A binder to a helical surface that mixes greasy and charged side chains faces a chemical trade-off: it has to shield nonpolar groups from water without leaving charges buried and unpaired. The surface here belonged to a hemerythrin-like domain-containing protein from the Rhizobium/Agrobacterium group, and the binder was a 68-residue helical miniprotein. Every structure and outcome below came from computational prediction, and no binding was measured.

Target sequence: MNIFDLLNDSARPKAPAIPGATPADRIAGKRLALIHKMHLEAIDETKAVMEKVEAGQAGSDQLADKIASLEMMSNYAKFGNLCGRECEYLNYHHTAEDRQIFPILHQNGSDGLKRVIERLGEEHVVIHELLVELAEDAAAIRTQPEPETFSQARETFVLLDQVVRSHFGYEQTELEEALGYYNAL

Starting binder: SDLEDLKRRFDPDNITQDDLPELQREFFEFFREQDRRGEDDPELIRRFLRFIFDMIEKYFEQRDERNR

The predicted pose of the binder on its target:
Amino acid sequence: MNIFDLLNDSARPKAPAIPGATPADRIAGKRLALIHKMHLEAIDETKAVMEKVEAGQAGSDQLADKIASLEMMSNYAKFGNLCGRECEYLNYHHTAEDRQIFPILHQNGSDGLKRVIERLGEEHVVIHELLVELAEDAAAIRTQPEPETFSQARETFVLLDQVVRSHFGYEQTELEEALGYYNAL
Amino acid sequence: SDLEDLKRRFDPDNITQDDLPELQREFFEFFREQDRRGEDDPELIRRFLRFIFDMIEKYFEQRDERNR
């Protein structure tokens, strides 16, 4: 599985509806969506800093006064800090799912749900590899806050943003009732 | 216990924007500690997750109420 498979929803397995699931069982699925919203708001904060840096690059004279240059370096470092923080948080979010939530669903769920859980676990492996790369890029930009290190971190971050949103959407859709029904969350 | 101490640090009726980074930090530190011990306690993990998710849910509910 490569990173771009996470943007292709058509190849993802689907879980059948759970016989006997109630509207109350979907309340736990909404809690998962709120956790994901917290992560996406943090990603949106990071993206806002990225856009501020991009706007400063476009509007500034590259031979510009020293103050503008120092502000740009400060914004590069801020972007690196936010990326590094997000890598840690997303990694442990997926760790909690892999250790506690997914085993319960895999052990108790239908064959279709087991395939969804296995696919989500595979997606976590791929996302983890991207988080390792972004953490390295973030460290580089914090050490050398320059256009080249920013550009590398930005490319990795933009891919992470797309992939995490697709992954969260798939997970929320397929686990909507299962989390509550199996008391996994 | 650490979980009971954590519960005392948050007011479930007033989870603010300043509390959210602290909840994220506690989430991170909890799993770092589980890694360090090398043993998982499934019941403790379940109770911790329920607490963190409850607080995050209350934050969004209270934020949505303030924004009405």
């Amino acid at each position: 599985m490569n990173i771009f498979d996470l943007l292709n929803d058509s190849a993802r397995p689907k879980a059948p509806a759970i016989p006997g699931a109630t509207p109350a069982d979907r309340i736990a699925g909404k809690r998962l969506a709120l956790i994901h919203k917290m992560h996406l708001e943090a990603i949106d904060e990071t993206k806002a800093v990225m856009e501020k840096v991009e706007a400063g690059q476009a509007g500034s004279d590259q031979l510009a006064d020293k103050i503008a240059s120092l502000e740009m370096m400060s914004n590069y470092a801020k972007f690196g800090n936010l990326c590094g923080r997000e890598c840690e948080y997303l990694n442990y979010h997926h760790t909690a799912e892999d250790r506690q939530i997914f085993p319960i669903l895999h052990q108790n769920g239908s064959d279709g749900l087991k395939r969804v859980i296995e696919r989500l676990g595979e997606e976590h492996v791929v996302i983890h590899e991207l988080l390792v790369e972004l953490a390295e890029d973030a460290a580089a930009i914090r050490t050398q806050p320059e256009p080249e290190t920013f550009s590398q971190a930005r490319e990795t971050f933009v891919l992470l943003d797309q992939v995490v949103r697709s992954h969260f959407g798939y997970e929320q859709t397929e686990l909507e009732e299962a989390l509550g029904y199996y008391n996994a969350l | 216990s650490d979980l009971e101490d954590l519960k005392r640090r948050f007011d479930p009726d007033n989870i603010t924007q300043d509390d959210l980074p602290e909840l994220q930090r506690e989430f991170f530190e909890f799993f770092r500690e589980q890694d360090r011990r090398g043993e998982d306690d499934p019941e403790l993990i379940r109770r911790f997750l329920r607490f963190i998710f409850d607080m995050i849910e209350k934050y969004f509910e209270q934020r949505d109420e303030r924004n009405r």

Each candidate was made from the current lead, the best design up to that point, and compared with it. All mutations were in the binder.

## Candidate 1: Leu49Ile + Phe60Val

Both positions lay in helix 3 and had no assignable contacts, because the starting design could not be placed on the target with confidence. Relative to the start, the pair was predicted to be detrimental to binding. The variant had no reliable placement either, so contacts could not explain the result, and neither mutation could be singled out.

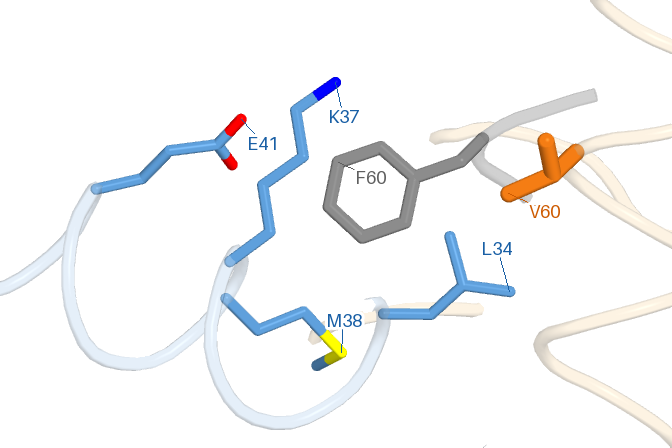
Phe60Val near the target's Leu34, Lys37, Met38 and Glu41, with the old side chain gray, the new one orange and target residues blue. In every panel, a dashed line is a polar contact in that particular model; the text follows the consensus of the predictions, so the two can differ.

## Candidate 2: Pro21Arg

Pro21 sat in helix 2, its contacts likewise unknown. On this prediction, Pro21Arg made binding stronger, and it became the current lead. A credible complex emerged, with Arg21 forming a salt bridge to the target's Glu45 and resting against its Tyr89 and Arg85, despite the latter's like charge. The salt bridge may have helped, as may removing proline, which cannot donate a backbone hydrogen bond within a helix.

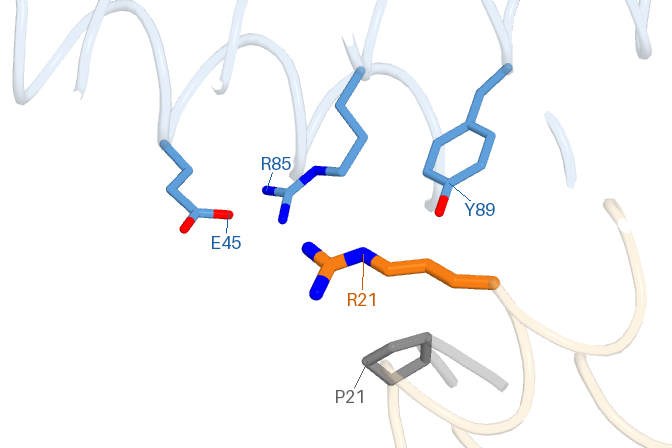
Pro21Arg beside the target's Glu45, Arg85 and Tyr89.

## Candidate 3: Asp35Glu + Arg46Gln

Asp35, in helix 2, formed a salt bridge with the target's Arg99, while Arg46, in helix 3, grazed the target's Asn183. The modelled consequence for complex formation was a gain, and both mutations were carried forward. Glu35 kept the salt bridge and also packed against Arg99. Gln46 lightly touched the target's Gln100, Asn183 and Ala184, and the binder's Pro42 gained a backbone hydrogen bond to Gln100. Glutamate's longer reach or the loss of a bulky cation could have contributed, but they were not tested separately.

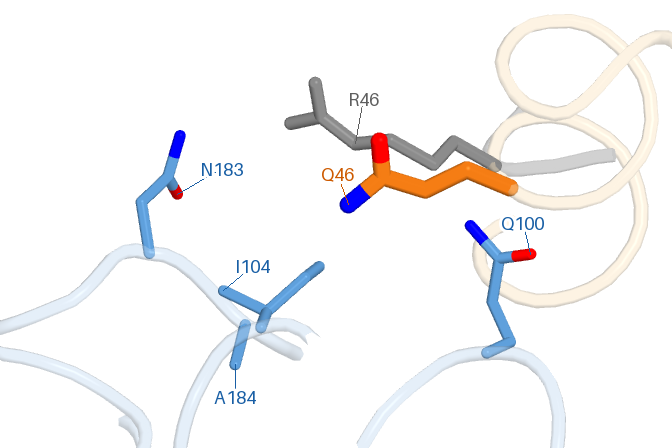
Arg46Gln among the target's Gln100, Ile104, Asn183 and Ala184.

## Candidate 4: Leu20Gln + Leu49Ile

Leu20, in helix 2, rested on the target's Met38, and Leu49 on its Gln100 and Ile101. The pair appeared detrimental to predicted binding. Gln20 only brushed Met38, Ile49 lost Ile101, and contacts shifted along helix 2. Polar glutamine may have been a poor partner for methionine, and isoleucine, branched close to the backbone, may have fitted less well than leucine. The loss could not be assigned to either alone.

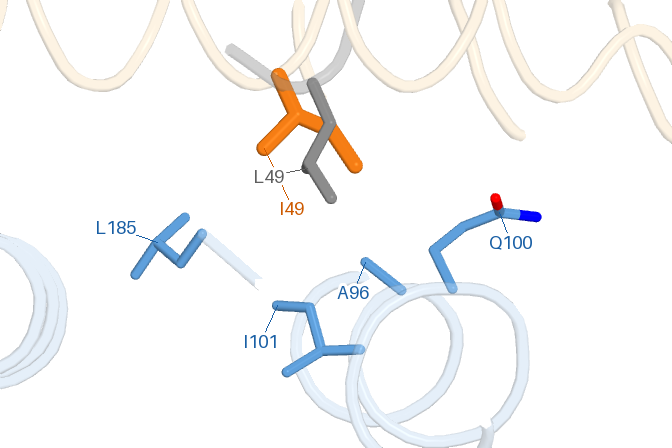
Leu49Ile with the target's Ala96, Gln100, Ile101 and Leu185.

## Candidate 5: Arg63Trp

Arg63, late in helix 3, formed a salt bridge with the target's Glu41 while lying near the like-charged Lys37. The variant was expected to bind far more loosely than the current lead. It could no longer be placed reliably. The salt bridge probably outweighed any repulsion from Lys37, and a bulky, neutral indole offered no substitute on this charged patch.

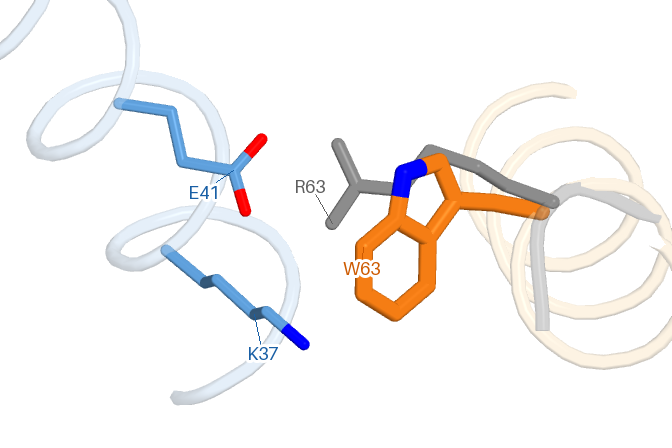
Arg63Trp near the target's Lys37 and Glu41, with the variant overlaid on the earlier design's pose.

## Candidate 6: Gln24Arg

Gln24, in helix 2, made glancing contact with the target's Met38, His39, Tyr89 and Tyr92. The computed effect of Gln24Arg on binding was unfavorable. Arg24 packed against Met38 and Tyr89, but the binder's Arg21 lost Tyr89, and its Phe31 traded the target's Thr95 and Arg99 for Ala96. Other contacts formed, including a hydrogen bond from the binder's Tyr59 to the target's Glu41. The longer, charged side chain may have forced a less favorable seating.

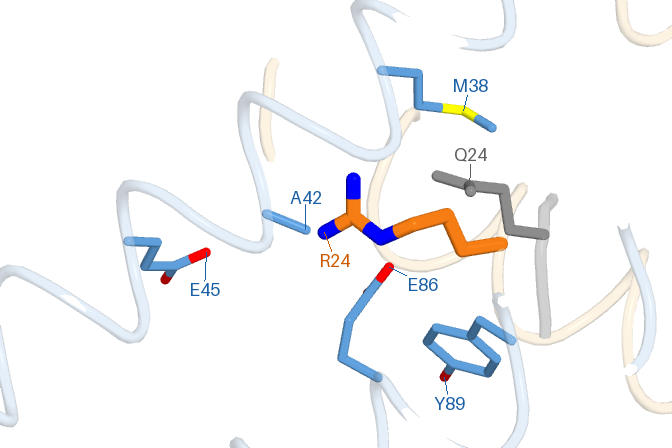
Gln24Arg with the target's Met38, Ala42, Glu45, Glu86 and Tyr89, the old binder superposed on the new pose.

## Candidate 7: Phe53Tyr

Phe53, in helix 3, lay against the target's Arg31 and Ile35. Phe53Tyr was predicted to benefit binding and joined the current lead. Tyr53 kept Ile35 and exchanged Arg31 for the target's Ile101 and Leu185. The binder's Ile56 also reached Ile35, and its Phe28 reached the target's Thr95. No hydrogen bond was seen for the new hydroxyl, so the gain more plausibly came from the ring settling among nonpolar side chains.

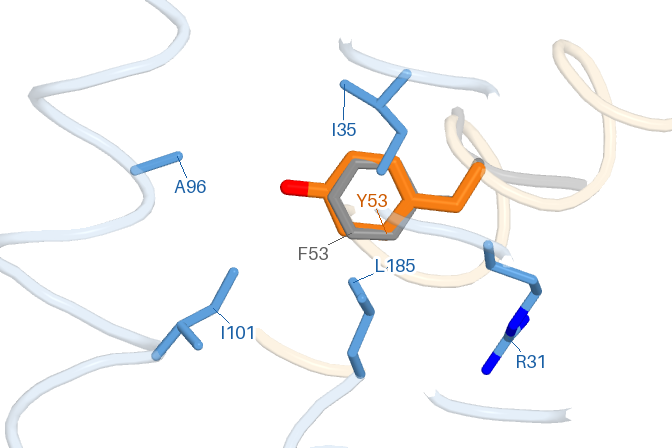
Phe53Tyr among the target's Arg31, Ile35, Ala96, Ile101 and Leu185.

## Candidate 8: Ile45Asp

Ile45, in helix 3, leaned on the target's Gln100. According to the prediction, Ile45Asp made binding much weaker. Asp45 still touched Gln100, which the binder's Phe31 now reached too, but Arg21 and Phe28 of the binder lost packing contacts. Aspartate is costly to strip of water and is a poor helix former, and either property could have unsettled the interface.

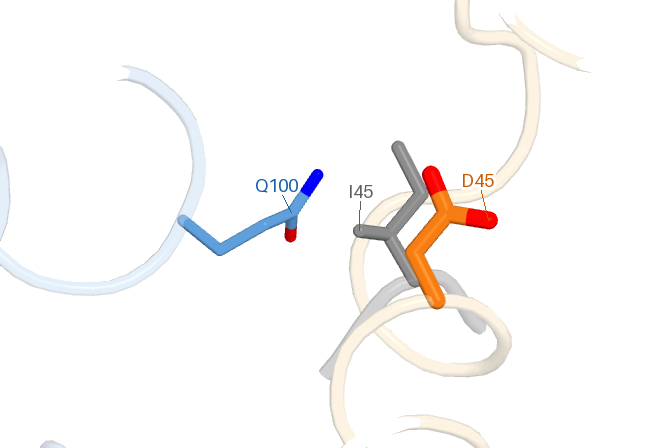
Ile45Asp next to the target's Gln100.

## Candidate 9: Asn14Asp

Asn14 lay in a loop and had no persistent contact with the target. The modelled consequence of Asn14Asp was essentially no difference, and the current lead was retained. Asp14 also stayed clear of the target, which probably explained why the added charge mattered so little.

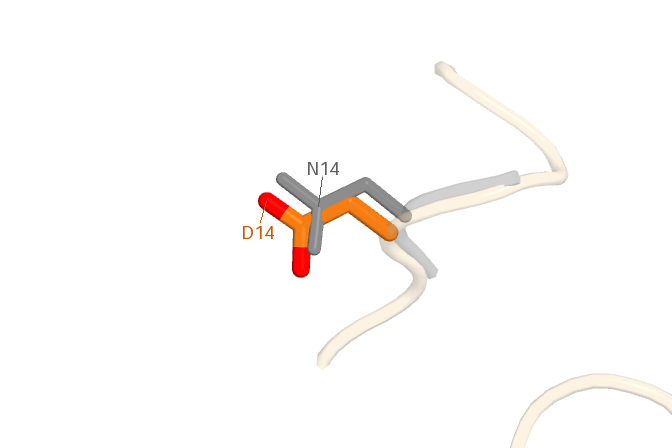
Asn14Asp, with no target residue close enough to be drawn.

## Candidate 10: Phe28Lys + Phe60Pro

Phe28, in helix 2, packed against the target's Tyr92 and Thr95, while Phe60 covered its Leu34, Lys37, Met38 and Glu41. The pair appeared severely detrimental to predicted binding. No dependable complex remained. Both contacting helices had lost an aromatic ring, and proline probably distorted helix 3, but the share of each mutation was unknown.

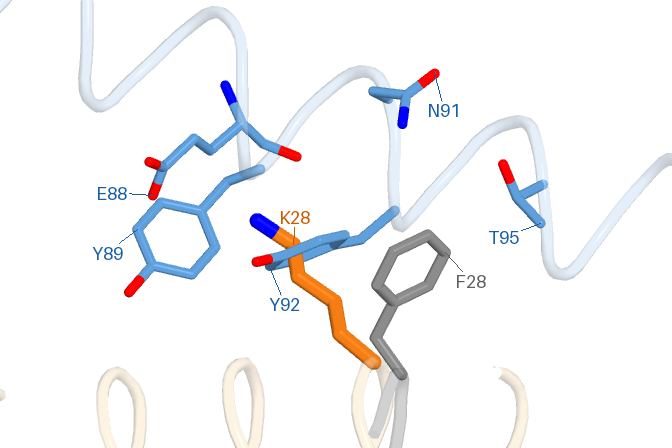
Phe28Lys near the target's Glu88, Tyr89, Asn91, Tyr92 and Thr95, with the variant overlaid on the earlier design's pose.

## Candidate 11: Leu49Ala

Leu49 was now nestled against the target's Ala96, Gln100 and Ile101. With Leu49Ala, the binder was expected to hold the target far more loosely. Ala49 only skimmed Gln100, and the backbone hydrogen bond from the binder's Pro42 to that residue disappeared. A methyl group was evidently too small to fill the space leucine had occupied.

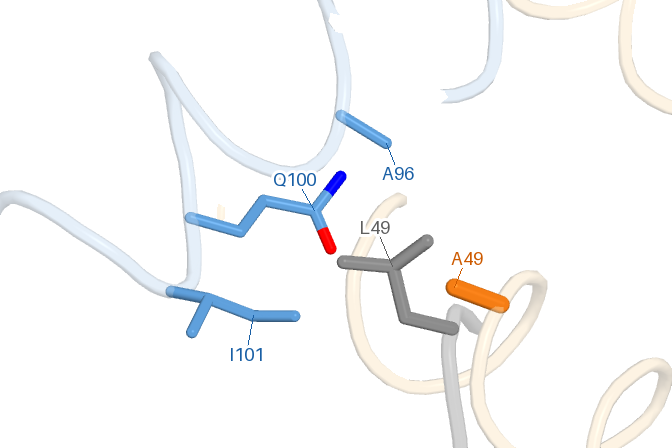
Leu49Ala facing the target's Ala96, Gln100 and Ile101.

## Candidate 12: Phe28Val

Phe28 still rested on the target's Tyr92 and Thr95. The computed effect of Phe28Val on binding was favorable, and it was carried forward. Val28 packed against the target's Glu88, Tyr89 and Tyr92. The binder's Phe27 gained Tyr92 and His93 of the target, and its Phe31 also gained Tyr92 while leaving the target's Arg99. Arg21 of the binder lost its packing contacts. The smaller nonpolar side chain seemed to let helix 2 reseat, bringing the neighboring rings onto Tyr92.

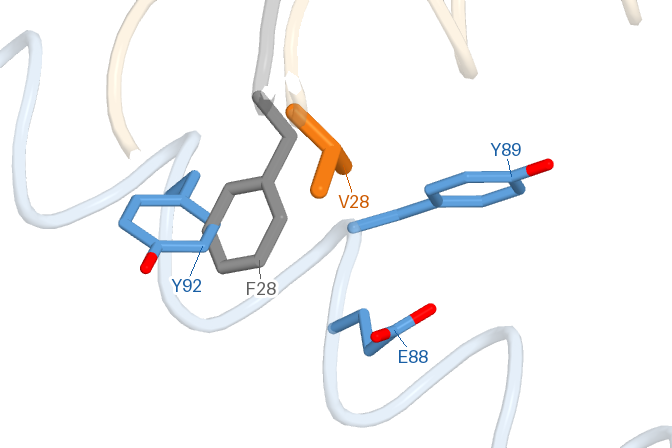
Phe28Val with the target's Glu88, Tyr89 and Tyr92, the old binder superposed on the new pose.

## Candidate 13: Ile56Tyr

Ile56, in helix 3, sat on the target's Ile35 and Met38. Relative to the current lead, Ile56Tyr was predicted to harm binding. Tyr56 kept both partners, but the binder's Glu57 stopped packing against the target's Arg31. The ring gained no new partner, and its bulk may have nudged the helix out of position.

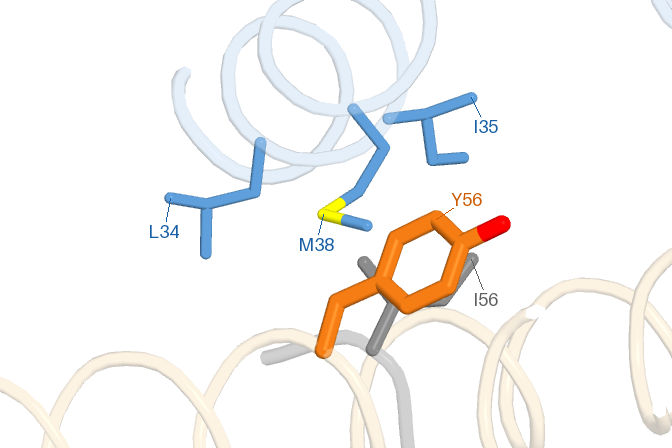
Ile56Tyr against the target's Leu34, Ile35 and Met38.

## Candidate 14: Leu20Phe

Leu20 remained in contact with the target's Met38. On this prediction, Leu20Phe made binding weaker. Phe20 also rested on Met38, and the packing between the binder's Glu57 and the target's Arg31 was again lost. A rigid ring may have fitted less well than leucine, though the contacts offered little explanation.

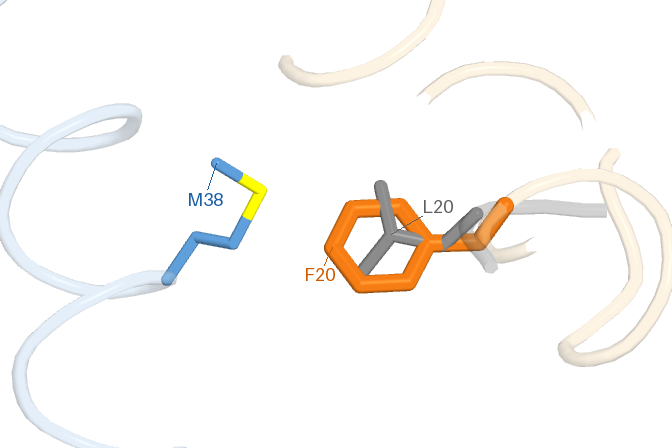
Leu20Phe beside the target's Met38.

## Candidate 15: Leu49Phe

In the current lead, Leu49 touched the target's Ala96 and Gln100. The modelled consequence of Leu49Phe for complex formation was a loss. Phe49 kept Ala96 but swapped Gln100 for Ile101. Helix 3 gained contacts with the target's Leu34, Glu41 and Leu185, while the binder's Phe27 lost the target's His93. Taken with the alanine result, this suggested a space sized for leucine, which phenylalanine overfilled.

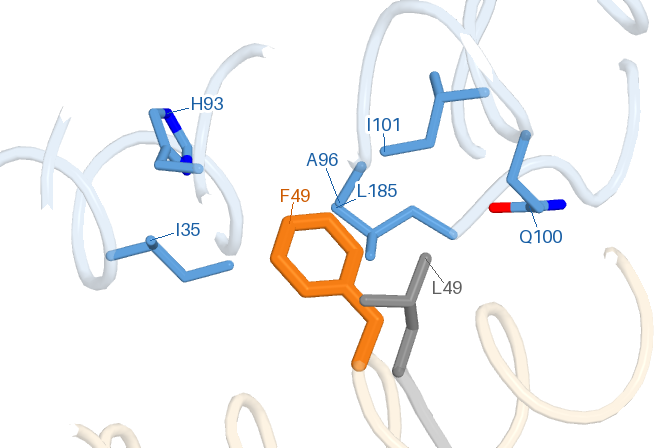
Leu49Phe among the target's Ile35, His93, Ala96, Gln100, Ile101 and Leu185.

## The resulting design and what the target wants

The best design was candidate 12, carrying Pro21Arg + Phe28Val + Asp35Glu + Arg46Gln + Phe53Tyr. Its interface was modelled with confidence, and its predicted binding was far better than that of the start.

Final binder: SDLEDLKRRFDPDNITQDDLRELQREFVEFFREQERRGEDDPELIQRFLRFIYDMIEKYFEQRDERNR

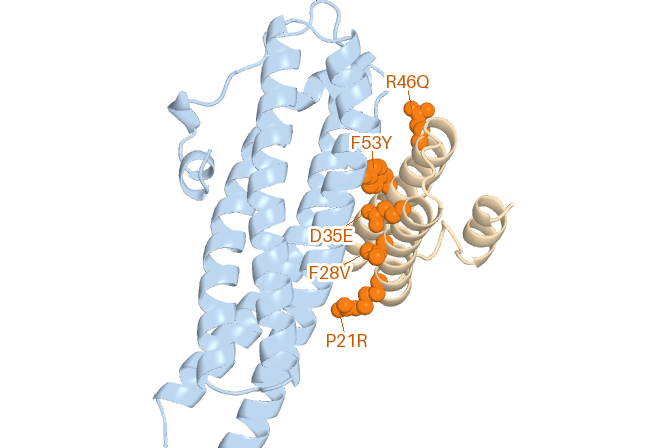
The final complex, with the target pale blue, the binder pale orange and side chains that differ from the start shown as orange spheres.

The predictions favored two helices laying well-fitted nonpolar side chains on the target. On helix 2, aromatic Phe27 and Phe31 and the smaller Val28 gathered around the target's Tyr92, while Leu20 and Gln24 met its Met38. On helix 3, Ile45 and Leu49 lay against the target's Gln100, with Leu49 also reaching Ala96. The binder's Tyr53, Ile56 and Phe60 covered the patch formed by the target's Leu34, Ile35, Met38 and Leu185.

Complementary polar groups surrounded this core. The binder's Arg32, Glu35, Glu57 and Arg63 paired with the target's Glu88, Arg99, Arg31 and Glu41, respectively, and its Arg50 hydrogen-bonded to the target's Asn183. Of these positions, only 63 was tested alone, and arginine was strongly preferred there over tryptophan. Arginine was also favored over proline at binder position 21, although it had no steady contact in the final complex, so its benefit may have been partly to the helix itself.

The predictions argued against aromatic bulk at binder positions 20, 28, 49 and 56, shrinking Leu49 to alanine, and placing arginine at 24 or aspartate at 45. Proline within a contacting helix was also suspect. Overall, they favored side chains sized to the available space over larger ones that simply touched more of the target.